# Reshaping a minibinder against a LuxR family regulator

The binder covers a surface formed by two target helices and their neighboring loops, where nonpolar side chains and exposed backbone lie among charged residues. The target is a LuxR family two-component transcriptional regulator from Acidobacteriaceae, and the binder has 74 residues. All structures and binding outcomes here are computed, not measured.

Target sequence: MTEGTVHVIDDDLSVRCAVERLLRSHGRQVRTYPSAREFLGQQLDSDPACVVLDLQMPEMSGLDLQQVLTRAHESMSIVFISGHANIPDSVRAMKAGAVDFLTKPFDASQLLAAVDAALARSRQACVRLDTLGRDRAVFETLTLREREVCVRVAQGMLNKQIGGEFGTAEKTIKVQRGRVMQKLGAQSVTDIVRLVERLRACGHLPSL

Starting binder: MKRYRKYVKTEEELEKIGEEIAEVLPEFKEISKEELEEVLEDAYEIAEGLSGKLFLYAAIYMANKFLKKLRRRR

Folding the sequences together gives this model.
Amino acid sequence: MTEGTVHVIDDDLSVRCAVERLLRSHGRQVRTYPSAREFLGQQLDSDPACVVLDLQMPEMSGLDLQQVLTRAHESMSIVFISGHANIPDSVRAMKAGAVDFLTKPFDASQLLAAVDAALARSRQACVRLDTLGRDRAVFETLTLREREVCVRVAQGMLNKQIGGEFGTAEKTIKVQRGRVMQKLGAQSVTDIVRLVERLRACGHLPSL
Amino acid sequence: MKRYRKYVKTEEELEKIGEEIAEVLPEFKEISKEELEEVLEDAYEIAEGLSGKLFLYAAIYMANKFLKKLRRRR
Repeated sequence: MTEGTVHVIDDDLSVRCAVERLLRSHGRQVRTYPSAREFLGQQLDSDPACVVLDLQMPEMSGLDLQQVLTRAHESMSIVFISGHANIPDSVRAMKAGAVDFLTKPFDASQLLAAVDAALARSRQACVRLDTLGRDRAVFETLTLREREVCVRVAQGMLNKQIGGEFGTAEKTIKVQRGRVMQKLGAQSVTDIVRLVERLRACGHLPSL
Repeated sequence: MKRYRKYVKTEEELEKIGEEIAEVLPEFKEISKEELEEVLEDAYEIAEGLSGKLFLYAAIYMANKFLKKLRRRR
């Protein structure tokens, strides 16, 4: 069971302290940061995480950090807090994938619910990313030829067709296909198709 | 192709961004120019289309990941 960490980024010390106290009193692991720079300078792992993020900060707005994080660290879910909320900013934040947007002052129950939802989304993303990591690792155990065979099997090609494309005997392709099945732990062509499609969808599959 | 050049156009700017990263991540001052360029190219993939300020933050993020990999090599 993965617990998850809540990262609170707000340049206001009193807000950081209040949010930290509330979340810790409800059993959450919490780290706080006075700025985006200090947050980015921390060693961030791939465990589930929620970022409680102030919209207005020196140097870098919360919306700016959102743009970087959604591209660089997909598994982190974001909840915004703001004392200067306006409707356009909240719409931009939610369209860009934020879990919630809360205006200060907010009820404790509102923040707790938003954090719970954000950690749940993060856990789902971490599971998906872990699966892709395992898929990539086993795919990388394949030789170049085995990767080429693997991709064509996933496309639905028969051993004879693959052999024709490579100028290779069908019997040789059958052996290579068997090695692919063994190395990937695949019990069927369907397993190969699923693995290749997961890798392709996330850009982890080089052109073969 | 070194696409990071859209954000870092001169050798002076390259030195400056390396110094800015090192202010957050002191271990980064020991890396080579080639390693810095690799980090910046990775940052470009994240920050394409974003402002130069956001490119810096993407670079800090990627530099931190790069340093984590170096520590694992021992």

Each variant is built on and compared with the working design, the best one so far. Substitutions always refer to the binder.

## 1. Lys53His + Leu56Ile + Asn64Ser

This combination is predicted to be advantageous. All three positions lie in the binder's fifth helix. Lys53 hydrogen-bonds to the backbone of target Glu59, whereas His53 bonds to target Asp64. Residue 56 only grazes target Arg37 either way. Ser64 trades asparagine's bonds to the target's Leu40 and Gln42 backbone for one to Gly41. No single change can take the credit, and all three enter the working design.

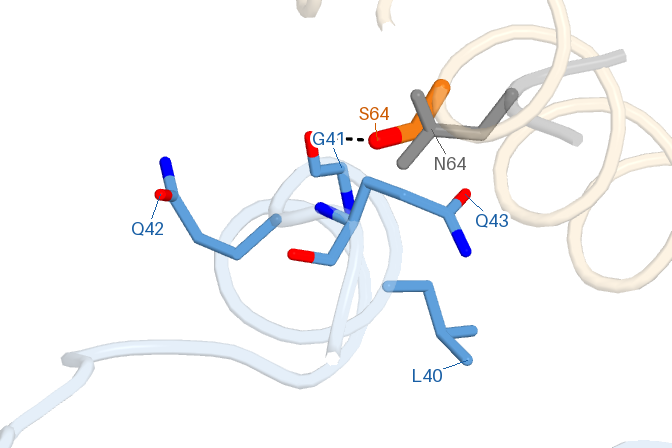
Asn64Ser beside target Leu40, Gly41, Gln42 and Gln43, with the old side chain gray, the new one orange and target residues blue. Dashes in these pictures mark polar contacts in a single prediction; some don't hold up in repeat predictions, and the text doesn't count them.

## 2. Leu25Phe + Tyr57Trp + Lys68Leu

Predicted affinity is lower. In the working design, loop residue Leu25 rests on target Gly41, while Tyr57 lies against target Arg37, Leu40 and Met60, and Lys68 against target Gln43. The variant has no reliable placement. The larger rings may crowd the interface, but the cause cannot be isolated.

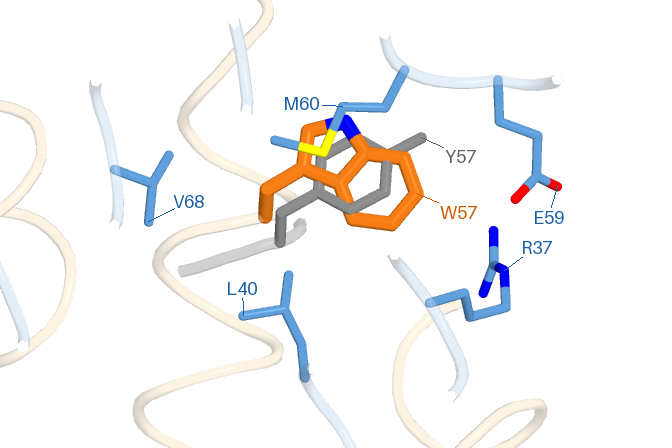
Tyr57Trp with target Arg37, Leu40, Glu59, Met60 and Val68.

## 3. Tyr57Asp

The result is a large predicted loss, and the binding mode again becomes uncertain. Aspartate probably cannot replace the ring's coverage of target Leu40 and Met60, and a charge is costly to bury against such nonpolar side chains.

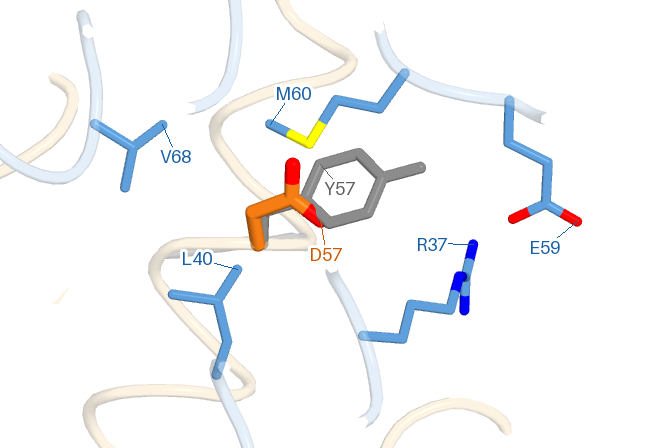
Tyr57Asp, overlaid on the earlier design's pose, with target Arg37, Leu40, Glu59, Met60 and Val68.

## 4. Leu54Ala

Predicted affinity is much higher. Leu54, in the fifth helix, presses on target Asp64, while alanine only brushes Asp64 and Val68. Binder Ser51 now hydrogen-bonds to Asp64 in place of His53, Ile46 reaches target Val68, and Tyr57 shifts from target Arg37 to Ala36. Binder Ser64 loses its bond to target Gly41. Removing bulk seems to let the neighbors settle more favorably. Ala54 is carried forward.

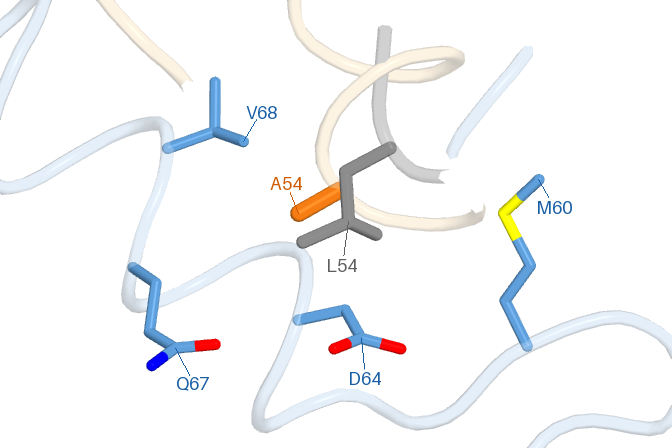
Leu54Ala with target Met60, Asp64, Gln67 and Val68.

## 5. Glu20Leu + Ile56Pro + Arg71Leu

Together these are predicted to be severely damaging. Leu20, in the second helix, gives up glutamate's salt bridge to target Arg37. Pro56 makes no consistent contact and may distort the fifth helix, since proline lacks a backbone NH. Binder residue 71 skims target Gln43 before and after. The lost charge pair and the proline are both plausible causes.

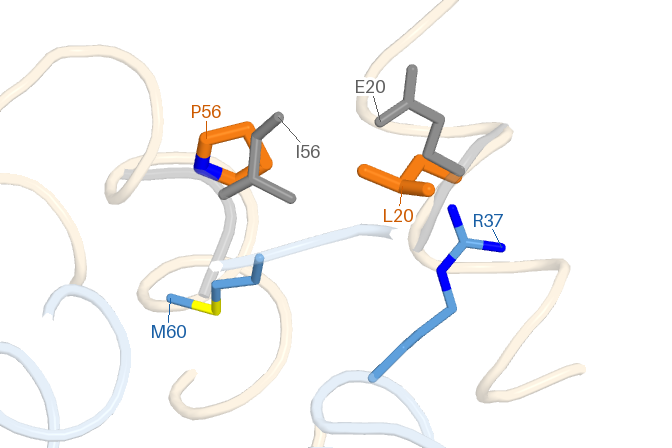
Glu20Leu and Ile56Pro with target Arg37 and Met60.

## 6. Ser64Asn

Restoring asparagine brings a predicted gain. Binder Ser64 by now bonds to the backbone of target Gln42, whereas Asn64 reaches the backbone of both Leu40 and Gln42. The longer amide appears better suited to bridging the end of this target helix. Asn64 joins the working design.

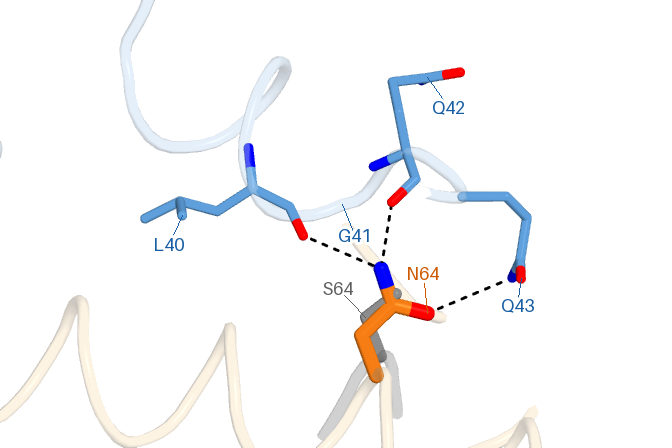
Ser64Asn with target Leu40, Gly41, Gln42 and Gln43.

## 7. His53Lys

This reversal is predicted to be tolerated, with essentially no change. Both side chains only graze target Glu59 and Asp64, so lysine's positive charge apparently finds no firm partner. His53 stays.

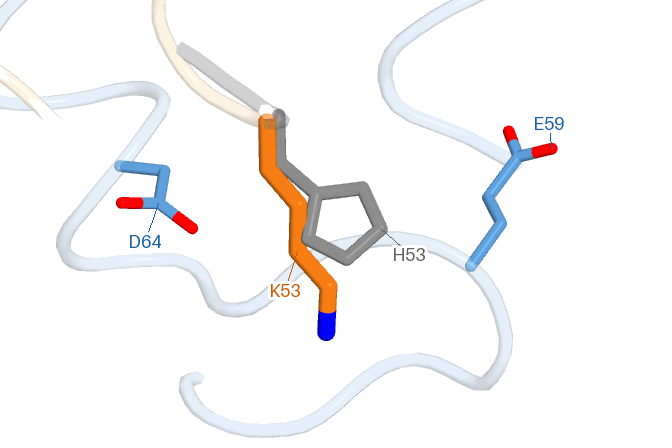
His53Lys with target Glu59 and Asp64.

## 8. Ala54Val

A large predicted loss follows. Valine adds contact with target Gln67 alongside Asp64, but binder Ser51 loses its bond to Asp64, Ala58 leaves target Val68, and Ile60 leaves target Arg37. Even this modest branched side chain probably props the helices apart.

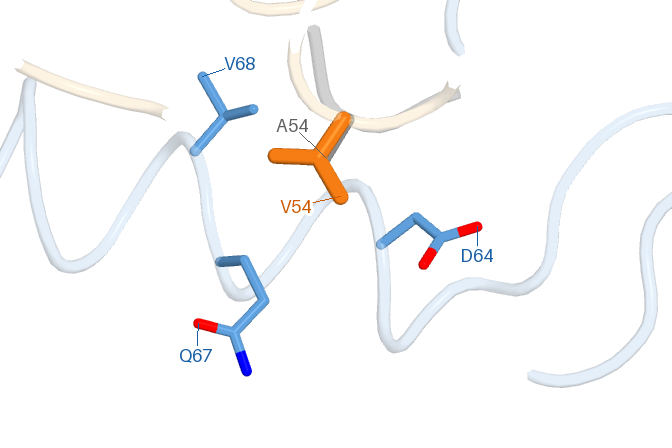
Ala54Val with target Asp64, Gln67 and Val68.

## 9. Glu48Ser

Predicted affinity is about the same. This loop residue hydrogen-bonds to target Arg71 through its own backbone, which serine does too. That likely explains why the side chain matters little. The working design keeps Glu48.

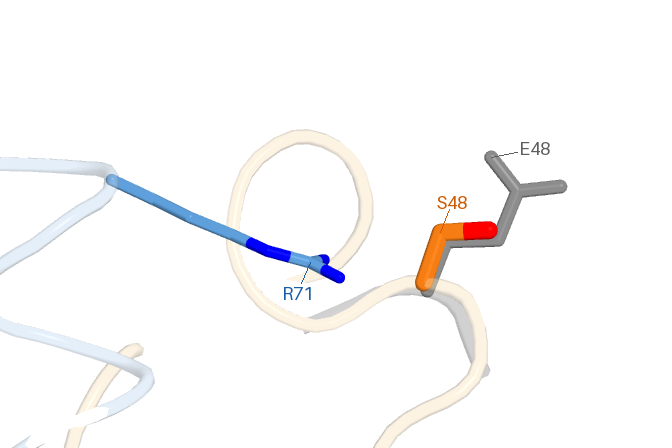
Glu48Ser with target Arg71.

## 10. Ile56Leu

The swap is predicted to be neutral. Either isomer sits at the margin of target Arg37, and Ile56 stays. None of the first variant's substitutions shows a predicted advantage when individually reversed in these later designs, so that early gain remains unexplained and may have depended on Leu54.

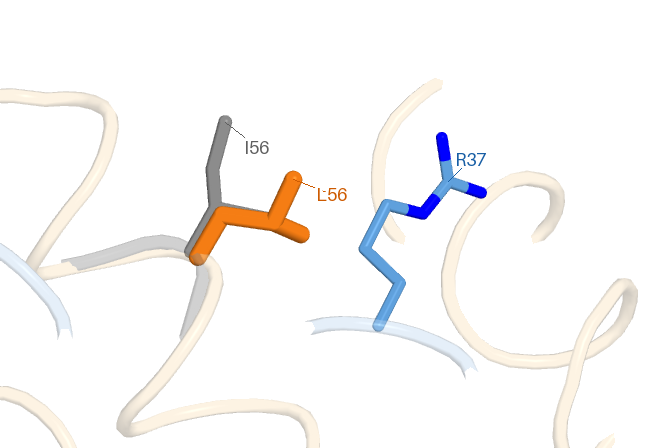
Ile56Leu with target Arg37.

## 11. Leu50Glu

This substitution is predicted to be damaging. Loop residue Leu50 lies against target Gln67 and Arg71. Glutamate keeps both contacts and adds a salt bridge to Arg71, so the contacts alone do not explain the result. Perhaps the charge pair fails to repay the cost of stripping water from the carboxylate, while leucine suits the target's hydrocarbon side-chain stems.

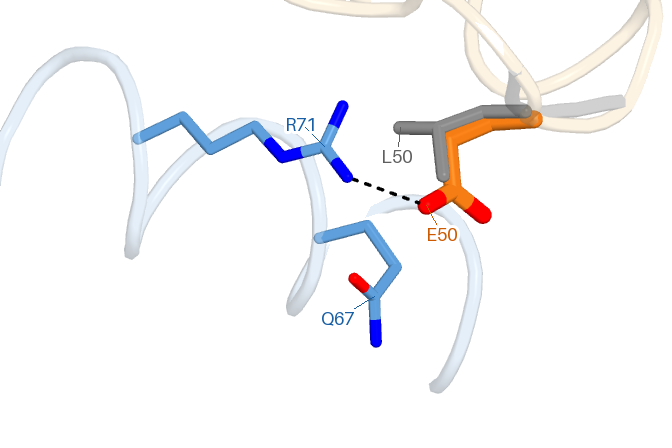
Leu50Glu with target Gln67 and Arg71.

## 12. Ala54His

Predicted affinity is far lower. Histidine hydrogen-bonds to target Asp64 and Gln67 and touches Val68, more than alanine does. Yet the binder loses Ser51's bond to Asp64, Tyr57's contact with target Ala36 and Ala58's with Val68. As with leucine and valine, bulk here appears to come at the neighbors' expense.

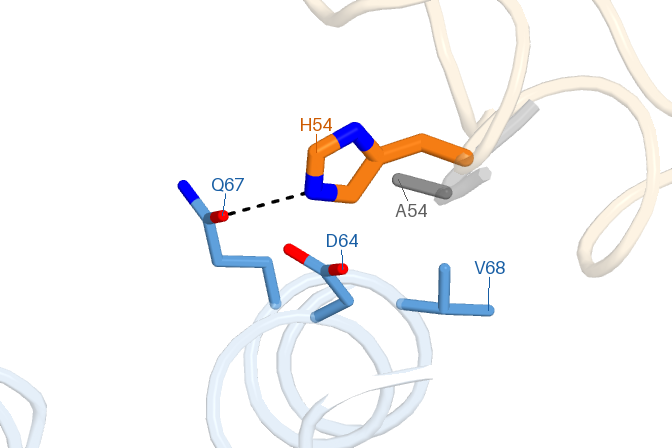
Ala54His with target Asp64, Gln67 and Val68.

## 13. Leu25Phe + Leu50Glu + Tyr57Glu

The trio gives a large predicted loss and no dependable docking arrangement. It replaces the leucine on target Gly41, the leucine on Gln67 and Arg71, and the ring on Ala36, Leu40 and Met60. The outcome agrees with the separate results for Glu50 and Asp57, but Phe25's role remains unknown.

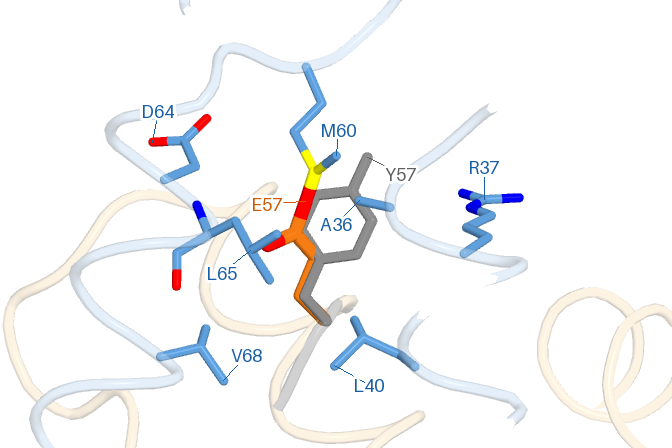
Tyr57Glu with target Ala36, Arg37, Leu40, Met60, Asp64, Leu65 and Val68.

## 14. Glu20Phe

This change is predicted to weaken binding. Glu20 makes a salt bridge and a backbone hydrogen bond with target Arg37. Phenylalanine merely leans on that arginine, and binder Ile60 loses contact with it. Charge pairing seems more useful here than an aromatic surface.

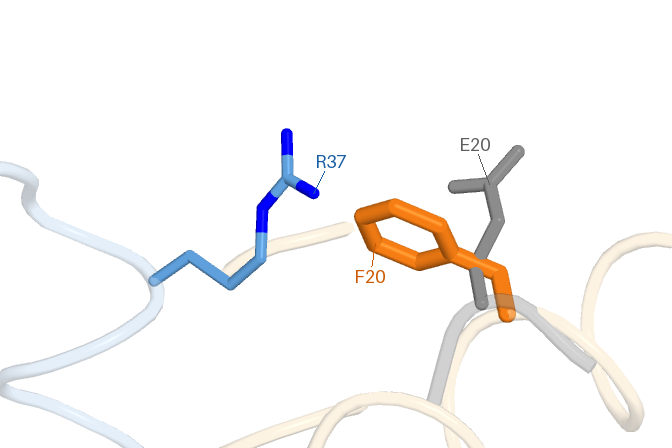
Glu20Phe with target Arg37.

## 15. Glu23Gln + His53Leu + Tyr61Met

The outcome is a predicted loss. Gln23, in the second helix, drops another salt bridge to target Arg37, while Leu53 picks up target Met60 and Ser61. Binder Met61 still touches target Leu40 and Ala72, but lacks tyrosine's contact with Leu44 and its hydrogen bonds to His73 and the Ala72 backbone. The missing polar interactions may be responsible, though their shares cannot be separated.

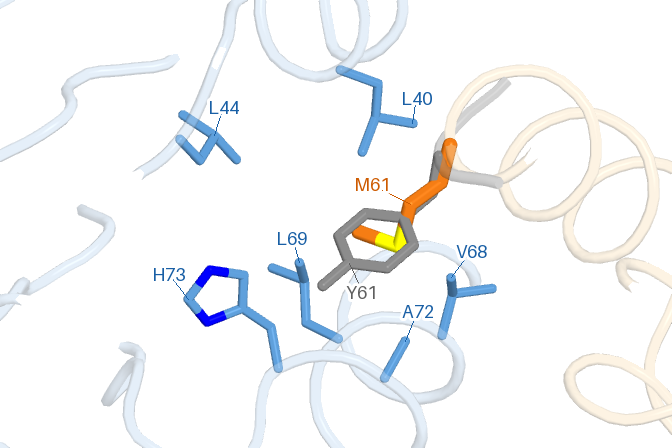
Tyr61Met with target Leu40, Leu44, Val68, Leu69, Ala72 and His73.

## What this target wants from a binder

The best design is variant 6, which carries Lys53His + Leu54Ala + Leu56Ile relative to the start. Its interface is confidently modelled and its predicted affinity is much higher.

Final binder: MKRYRKYVKTEEELEKIGEEIAEVLPEFKEISKEELEEVLEDAYEIAEGLSGHAFIYAAIYMANKFLKKLRRRR

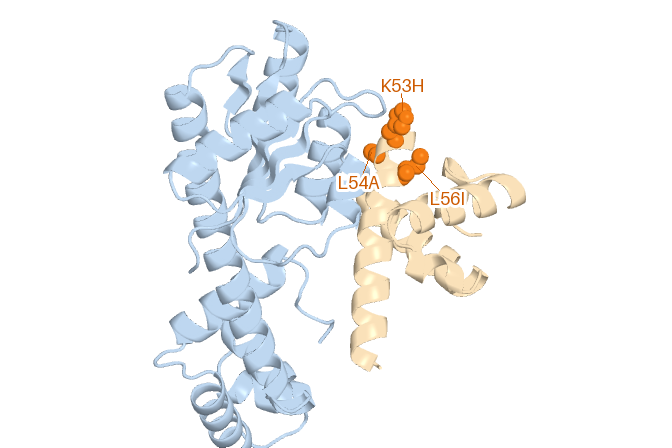
The final complex, with the target pale blue, the binder pale orange and side chains that differ from the start as orange spheres.

The predictions favor a close-fitting fifth helix. Binder position 54 does best with alanine, apparently leaving room for Ser51 to bond to target Asp64. Tyr57 covers the nonpolar patch around target Leu40 and Met60, and Asn64 bridges the target backbone nearby. Tyr61 combines packing with hydrogen bonds, although it is never changed alone.

Around that core, the predictions favor leucine at binder position 50 and glutamate at 20, which joins Glu23 in pairing with target Arg37. Positions 48, 53 and 56 accept the single swaps tried.

The changes predicted to be worth avoiding are bulk at 54, acidic side chains at 50 or 57, and loss of the charge at 20. A substitution that adds contacts of its own can still lower predicted affinity, so check what its neighbors give up.